User: The target is the archaeal cold-shock DNA-binding domain-containing protein CspA.

Target sequence: MPQGTVKWFNRVKGFGFIEKEDGNDVFVHKSDVSGTIDEGDEVEYELGESPDGRACATNVSKVE

Starting nanobody sequence: QVQLVESGGGVVQPGRSLRLSCAASGFTSSIVLMGWYRQAPGKQRELVASIFIATGITNYADSVKGRFTISRDNSKNTMYLQMNSLKPEDTAVYYCATDAYYRGKVTEYWGQGTQVTVSS

Folding the sequences together gives this model.
């Protein structure tokens, strides 16, 4: 199960980025987040693909 | 050099339409969110419409739902706001804005604004 660290998240604007284990960042929209997350949180997620073919994180939830 | 240039503003009668354009240039980081904001004299700037580039998810202020449509041209880094059924309450300076992401930081970029005046 992939895990990463939230690099940035803005609740008002509804998006953020997760740093994956390989060091690359992936976009996340708030609608794909269970609960709340914030900068520095460890999360588990799945990689998905937007209609444009761009990578995005899905089923994101905080670990612990 | 990052630039956002708005166009399409003007003076129109109530019930008429305008189409705003925002041309984005000079971005080397990833644009992740594009939007239109407006500010009337003496009021706070408010979000009108936005679109997430990766997902196409849009958001609209309640006051403009059903009347305004945000869209973009993927090939030209150009965003549009189609404004139908304009009301005097829509009178404001309209700003194009983008959020760009680079290595843990989101930076907001703003255009200079275009005036929209709706009066009889």
């Amino acid at each position: 199960m992939p895990q990463g660290t939230v690099k940035w998240f803005n609740r008002v604007k509804g998006f953020g980025f997760i740093e994956k284990e390989d060091g690359n960042d992936v976009f996340v929209h708030k609608s794909d987040v269970s609960g709340t997350i914030d900068e520095g949180d460890e999360v588990e997620y799945e990689l998905g693909e937007s209609p444009d073919g761009r990578a995005c994180a899905t089923n994101v939830s905080k670990v612990e | 050099q990052v630039q956002l240039v708005e166009s399409g503003g003007g003076v129109v009668q109530p019930g008429r339409s305008l189409r705003l354009s925002c041309a984005a240039s000079g971005f080397t980081s990833s644009i992740v969110l594009m939007g239109w904001y407006r500010q009337a004299p003496g009021k706070q700037r408010e979000l009108v419409a936005s679109i997430f580039i990766a997902t196409g998810i849009t958001n609209y202020a309640d006051s403009v739902k059903g009347r305004f449509t945000i869209s973009r041209d993927n090939s030209k880094n150009t965003m549009y706001l189609q404004m139908n059924s304009l009301k005097p309450e829509d009178t404001a300076v309209y700003y194009c804005a983008t959020d760009a992401y680079y290595r843990g930081k989101v930076t907001e970029y703003w255009g200079q604004g275009t005036q929209v005046t709706v009066s009889s």

All structures and binding effects here are computed predictions, not measurements.

Does D99Y make this nanobody a better predicted binder?

Expert: No, it is predicted to be a worse one. In the binder's CDR3, D99 lies against target K13 and forms a salt bridge with it. Tyrosine removes the negative charge and adds bulk, and the variant has no reliable modelled placement. Losing the charge pair is a likely cause. The starting design remains the baseline.

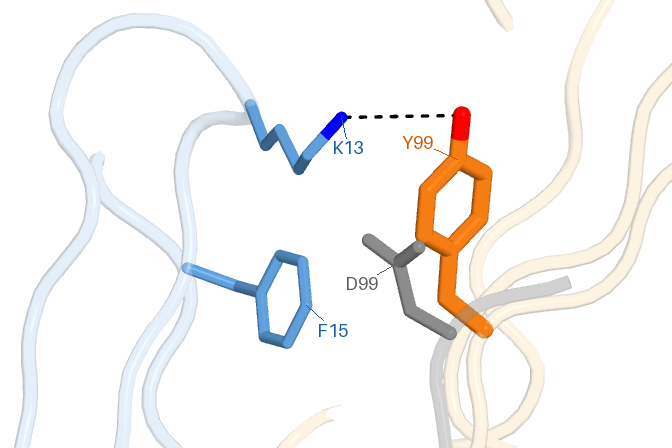
D99Y beside target K13 and F15, with the old side chain gray, the new one orange and target residues blue. These views use one predicted model apiece and draw its polar contacts as dashes; the text follows the consensus of the predictions, so the two can differ.

User: I need a binder at least as good as the baseline. Does Y101F clear that bar?

Expert: No, it is predicted to fall short. Y101 in CDR3 touches target F17 and D25 and hydrogen-bonds to D25. Phenylalanine keeps the ring but lacks the hydroxyl, and no convincing complex emerges, suggesting that this polar group helps seat the loop. Y101 stays.

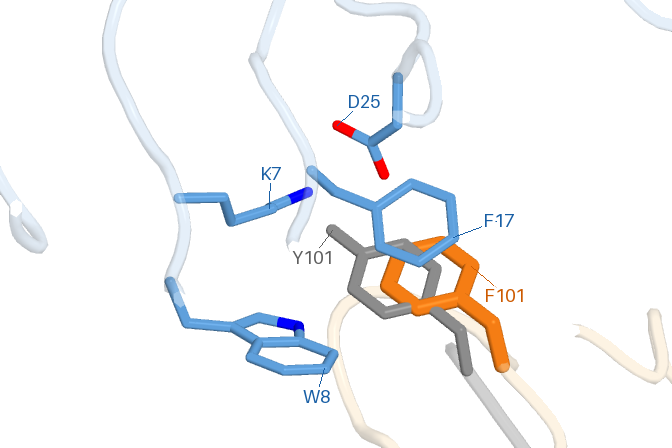
Y101F with target K7, W8, F17 and D25.

User: What's the binding outcome of V32L together with A54P?

Expert: A large predicted improvement. In CDR1, V32 meets target F15 and F17, and the longer leucine also reaches F27. In CDR2, P54 keeps alanine's contact with target F27, while the backbone hydrogen bond switches from target S50 to the backbone of D52. Binder L47, in the framework, gains target V12, and binder V106 leaves F15.

Fuller coverage of the aromatic patch and a stiffer loop may both help, but this round cannot separate them. Both mutations enter the baseline.

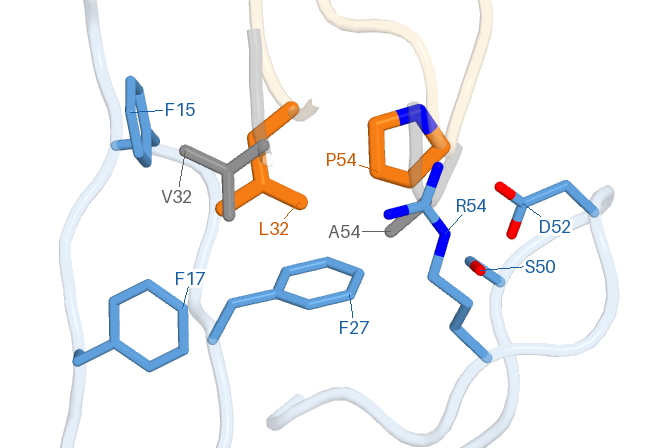
V32L and A54P with target F15, F17, F27, S50, D52 and R54.

User: Evaluate how S30E compares with that baseline.

Expert: It probably matches it in predicted binding. Serine at this CDR1 position only grazes target R54, and glutamate does likewise, forming no salt bridge despite its complementary charge. The mutation is not kept.

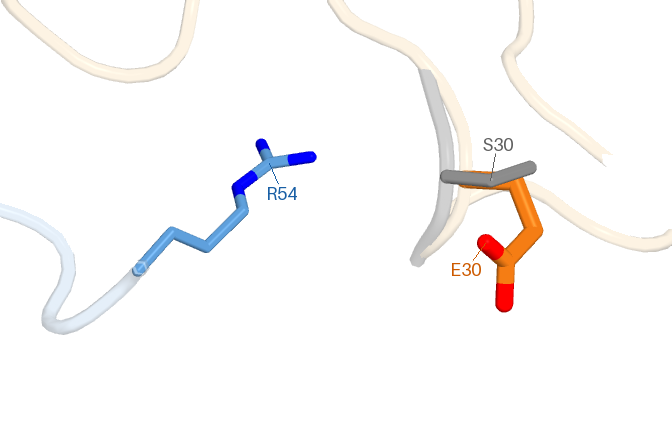
S30E with target R54.

User: In what direction, if any, would L32I move binding?

Expert: Sharply downward, in the prediction. Isoleucine keeps target F15 and F17 but misses F27. Binder L33 loses target K13 and F15, and binder L47 loses V12. New contacts, from binder P54's backbone to target S50 and from binder T55 to F27, do not compensate. Branching nearer the backbone may disturb how CDR1 sits, and L32 stays.

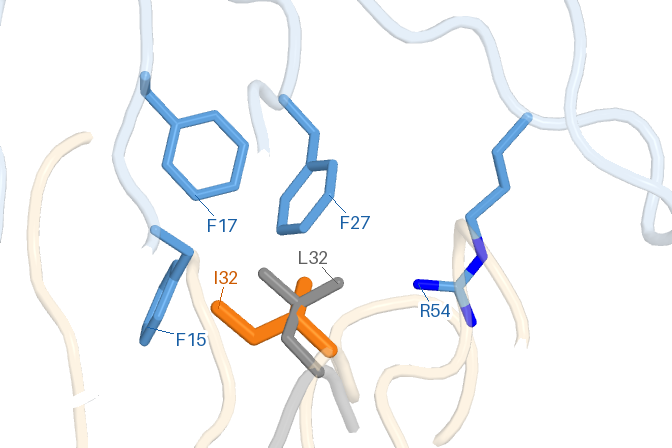
L32I with target F15, F17, F27 and R54.

User: Does P54A make this a better binder?

Expert: No, a far worse one is predicted. P54 rests on target F27 and shares a backbone hydrogen bond with D52; with alanine restored, the binder's placement is uncertain. Since L32 is still present, proline itself matters in this design, perhaps by restraining CDR2. It is retained.

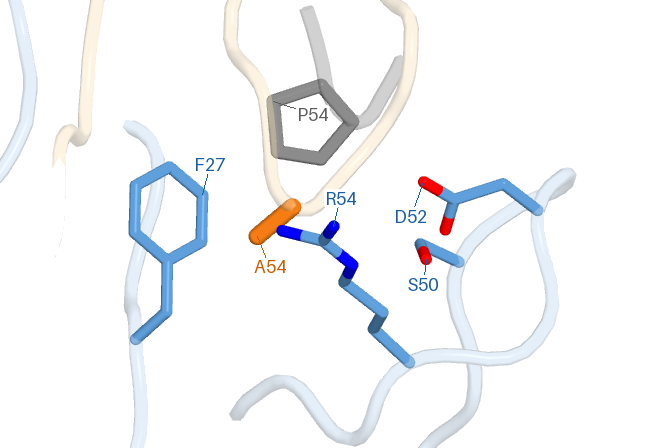
P54A with target F27, S50, D52 and R54.

User: Is the T55I variant at least as good as the baseline?

Expert: Yes, it is predicted to match it. T55 in CDR2 only brushes target P51, whereas isoleucine leans on target H29. Binder L32 and P54 also pick up target R54. The added packing brings no clear benefit, so the baseline stands.

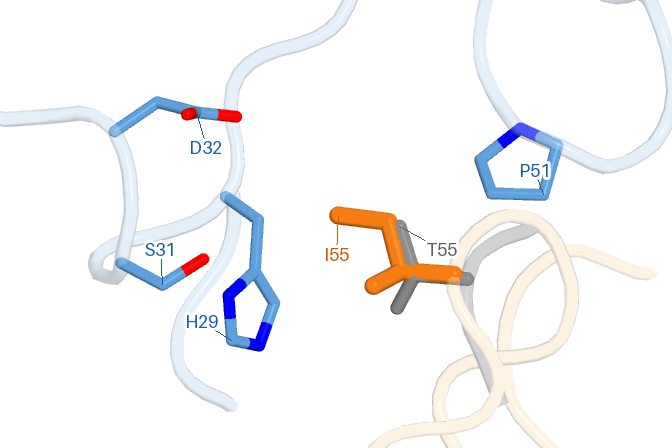
T55I with target H29, S31, D32 and P51.

User: What's the binding outcome of T55N?

Expert: A predicted improvement. Asparagine turns the glancing touch on target P51 into real packing and hydrogen-bonds to target H29. Isoleucine reaches that histidine without a gain, so a polar partner seems to suit it better here. N55 joins the baseline.

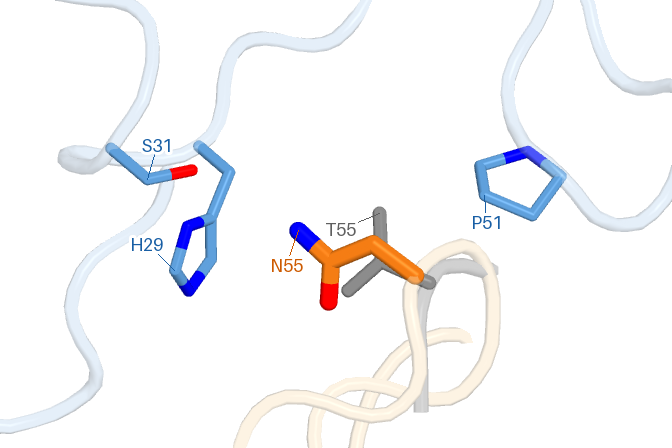
T55N with target H29, S31 and P51.

User: Evaluate L32S plus Y101H against the updated baseline.

Expert: The pair is predicted to underperform it by a wide margin. Serine keeps only target F15 from leucine's aromatic partners, while histidine touches target F17 as tyrosine does. Hydrogen bonds from binder S29 to target R54 and binder N55 to target H29 disappear, though binder P54 gains contact with R54. Lost hydrophobic coverage is a plausible cause, but neither mutation is isolated. Both are dropped.

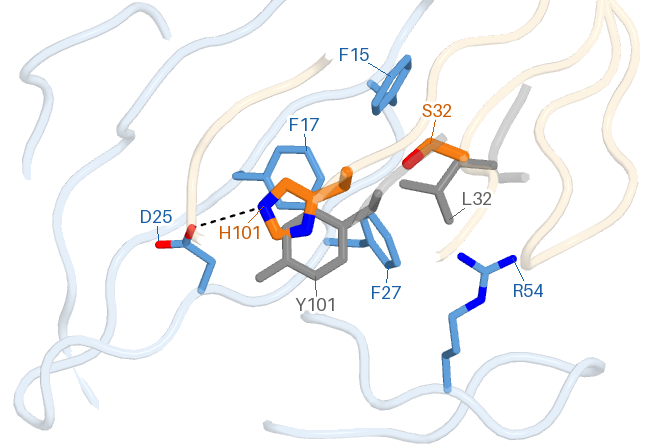
L32S and Y101H with target F15, F17, D25, F27 and R54.

User: With N55 in place, which way, if any, would P54A move binding?

Expert: Steeply downward, according to the prediction. Proline's contacts with target F27 and D52 again give way to an uncertain complex. N55 apparently cannot make up for it, and P54 stays.

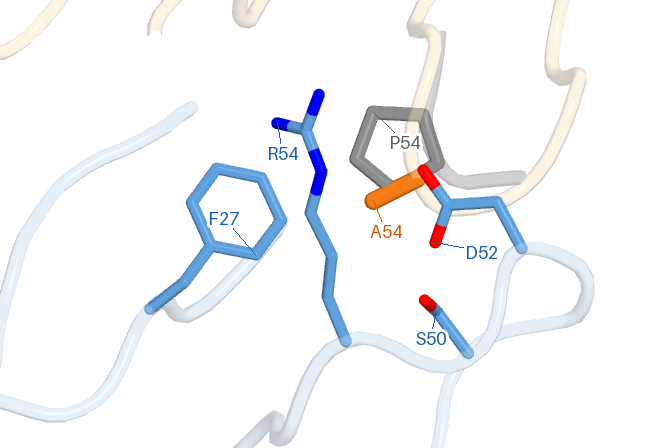
P54A with target F27, S50, D52 and R54.

User: Does D99F make this a better binder?

Expert: No, predicted binding is much worse. D99 now lies against target K13 and F15, with its salt bridge to K13. Phenylalanine keeps only the packing against K13. Binder V106 loses target F17, while binder P54 gains target R54. Together with D99Y, this suggests that the lysine favors a small acidic partner over a ring. D99 remains.

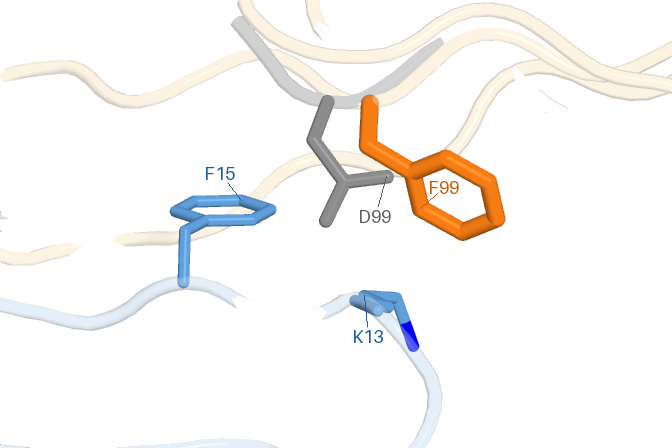
D99F with target K13 and F15.

User: I need to at least equal the current baseline. Does L32I manage that now?

Expert: No, it is predicted to fall far short. This time isoleucine reaches target F15, F17 and F27, just as leucine does, yet binder L33 again loses K13 and F15. Binder P54 trades its backbone bond with target D52 for one with S50, and binder Y101 gains target W8. Across both rounds, disturbed neighbors explain the drop better than reach alone. L32 is kept.

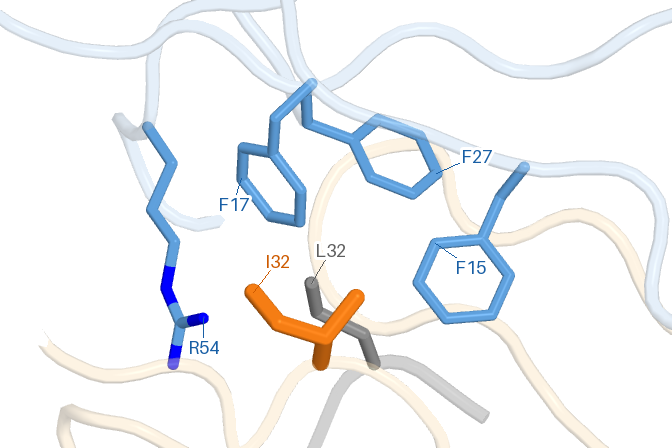
L32I with target F15, F17, F27 and R54.

User: What's the binding outcome of P54N?

Expert: A large predicted reduction. Where proline gives packing on target F27 and a backbone bond to D52, asparagine yields no trustworthy arrangement. A more flexible, polar residue may fit poorly beside that ring. The baseline is unchanged.

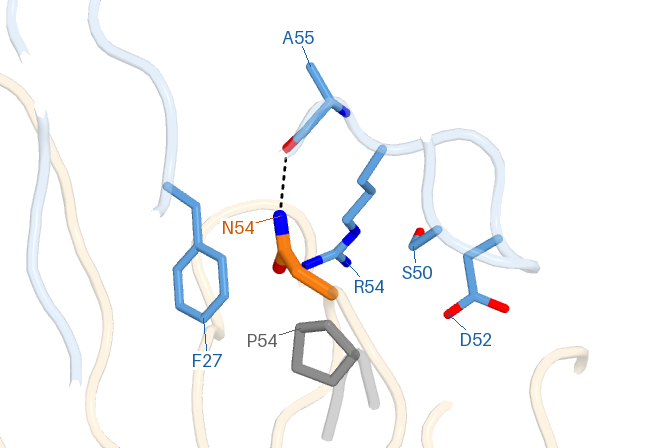
P54N with target F27, S50, D52, R54 and A55.

User: Evaluate I57N against the baseline.

Expert: Predicted binding is probably on a par. Both side chains at this CDR2 position rest against target H29, so the contact does not appear to require a hydrophobic residue. I57 stays.

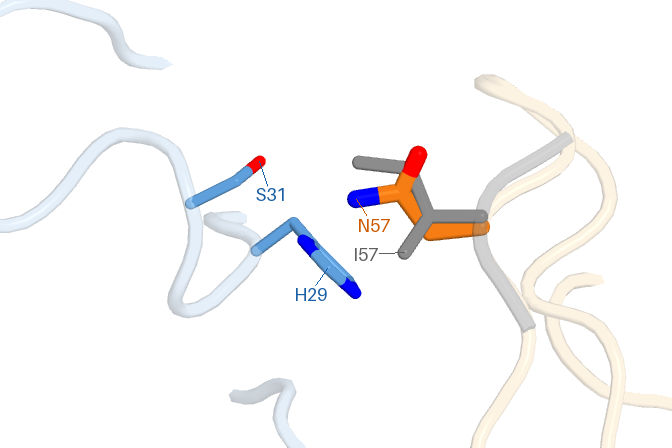
I57N with target H29 and S31.

User: In what direction, if any, would P54W move binding?

Expert: Far downward, as modelled. Tryptophan offers ample surface for target F27, but no dependable complex replaces proline's contacts with F27 and D52. Small, polar and bulky replacements all fare badly, which points to proline's backbone constraint. P54 remains.

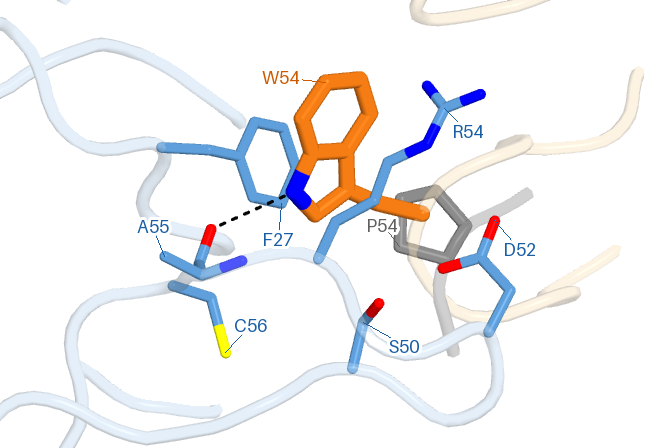
P54W with target F27, S50, D52, R54, A55 and C56.

User: Do F52L and V106L together make a better binder?

Expert: No, a far worse one in the prediction. In CDR2, L52 keeps phenylalanine's partners, target F15, F27 and H29. In CDR3, residue 106 shifts from target F17 to W8 and F15. Binder S29 and I31 lose their backbone bonds to target R54, and binder L32 loses F27, although binder P54 gains R54 and Y101 gains W8. CDR1 may be dislodged, but neither mutation can be blamed alone. Neither is kept.

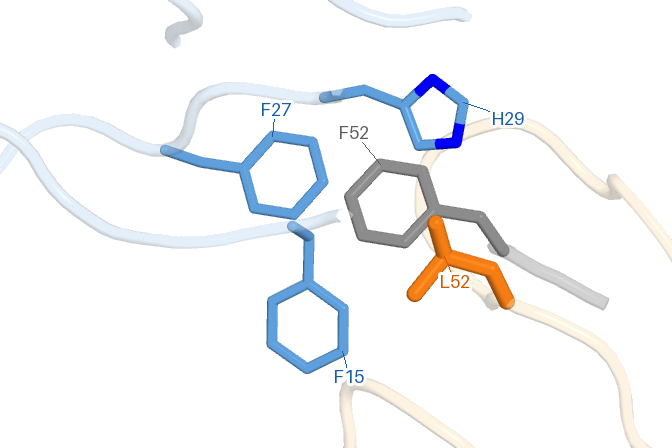
F52L with target F15, F27 and H29.

User: Does L32F meet the bar set by the baseline?

Expert: No, its predicted binding is far lower. Phenylalanine touches target F17 and F27 but gives up leucine's contact with F15, and binder N55 loses its hydrogen bond to target H29. A rigid ring may fit this aromatic patch less well than leucine, which stays.

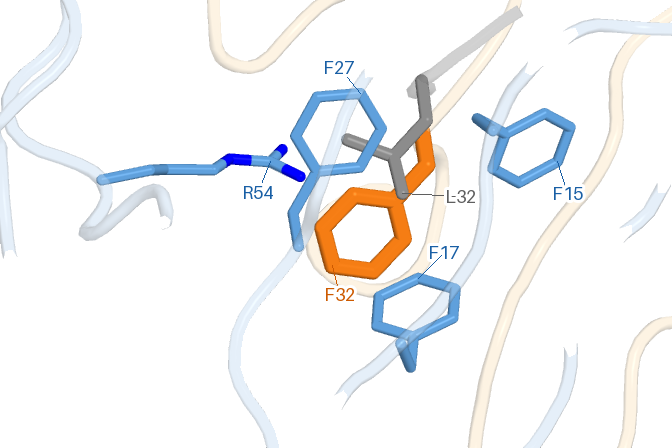
L32F with target F15, F17, F27 and R54.

User: What's the binding outcome of I31Q?

Expert: A predicted improvement. Both residues at this CDR1 position bond to target R54 through the backbone. A new backbone hydrogen bond appears in CDR3, from binder G104 to target K7, but the local contacts do not explain the gain. Q31 enters the baseline.

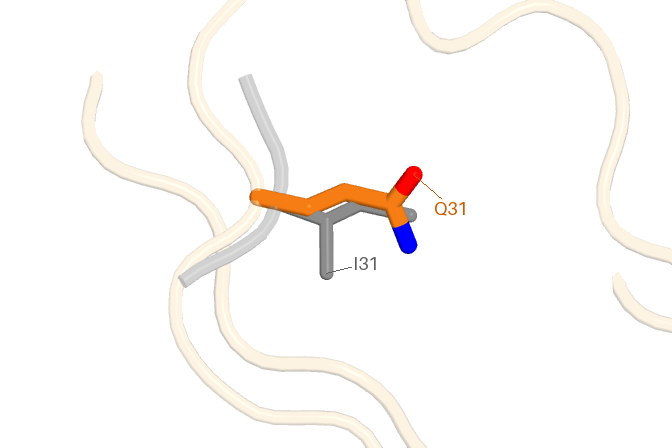
I31Q, with no target residue near enough to be drawn.

User: Which design comes out best, and what does this target want from a binder?

Expert: The best carries I31Q, V32L, A54P and T55N, and is predicted to bind far better than the start, with a confidently modelled interface.

Final sequence: QVQLVESGGGVVQPGRSLRLSCAASGFTSSQLLMGWYRQAPGKQRELVASIFIPNGITNYADSVKGRFTISRDNSKNTMYLQMNSLKPEDTAVYYCATDAYYRGKVTEYWGQGTQVTVSS

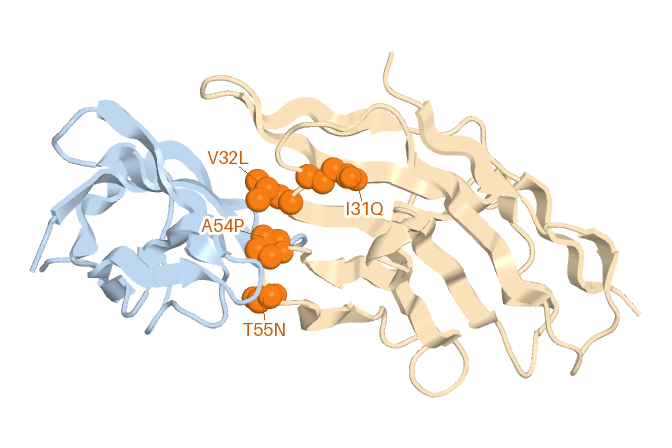
The final complex, with the target pale blue, the binder pale orange and the mutated side chains as orange spheres.

The predictions favor well-fitted hydrophobic cover over target F15, F17 and F27, centered on binder L32 and F52 and supported by L33 and V106. Leucine at binder position 32 and proline at 54 are the clearest preferences.

Around that core, they favor matched polar partners: acidic binder D99 and E108 for target K13, binder N55 for target H29, and probably binder Y101's hydroxyl for target D25. Glutamine helps at binder position 31 for unclear reasons, while 30 and 57 tolerate the substitutions tried.

They argue against replacing P54, putting serine, isoleucine or phenylalanine at 32, placing an aromatic ring at 99, removing Y101's hydroxyl, or combining F52L with V106L.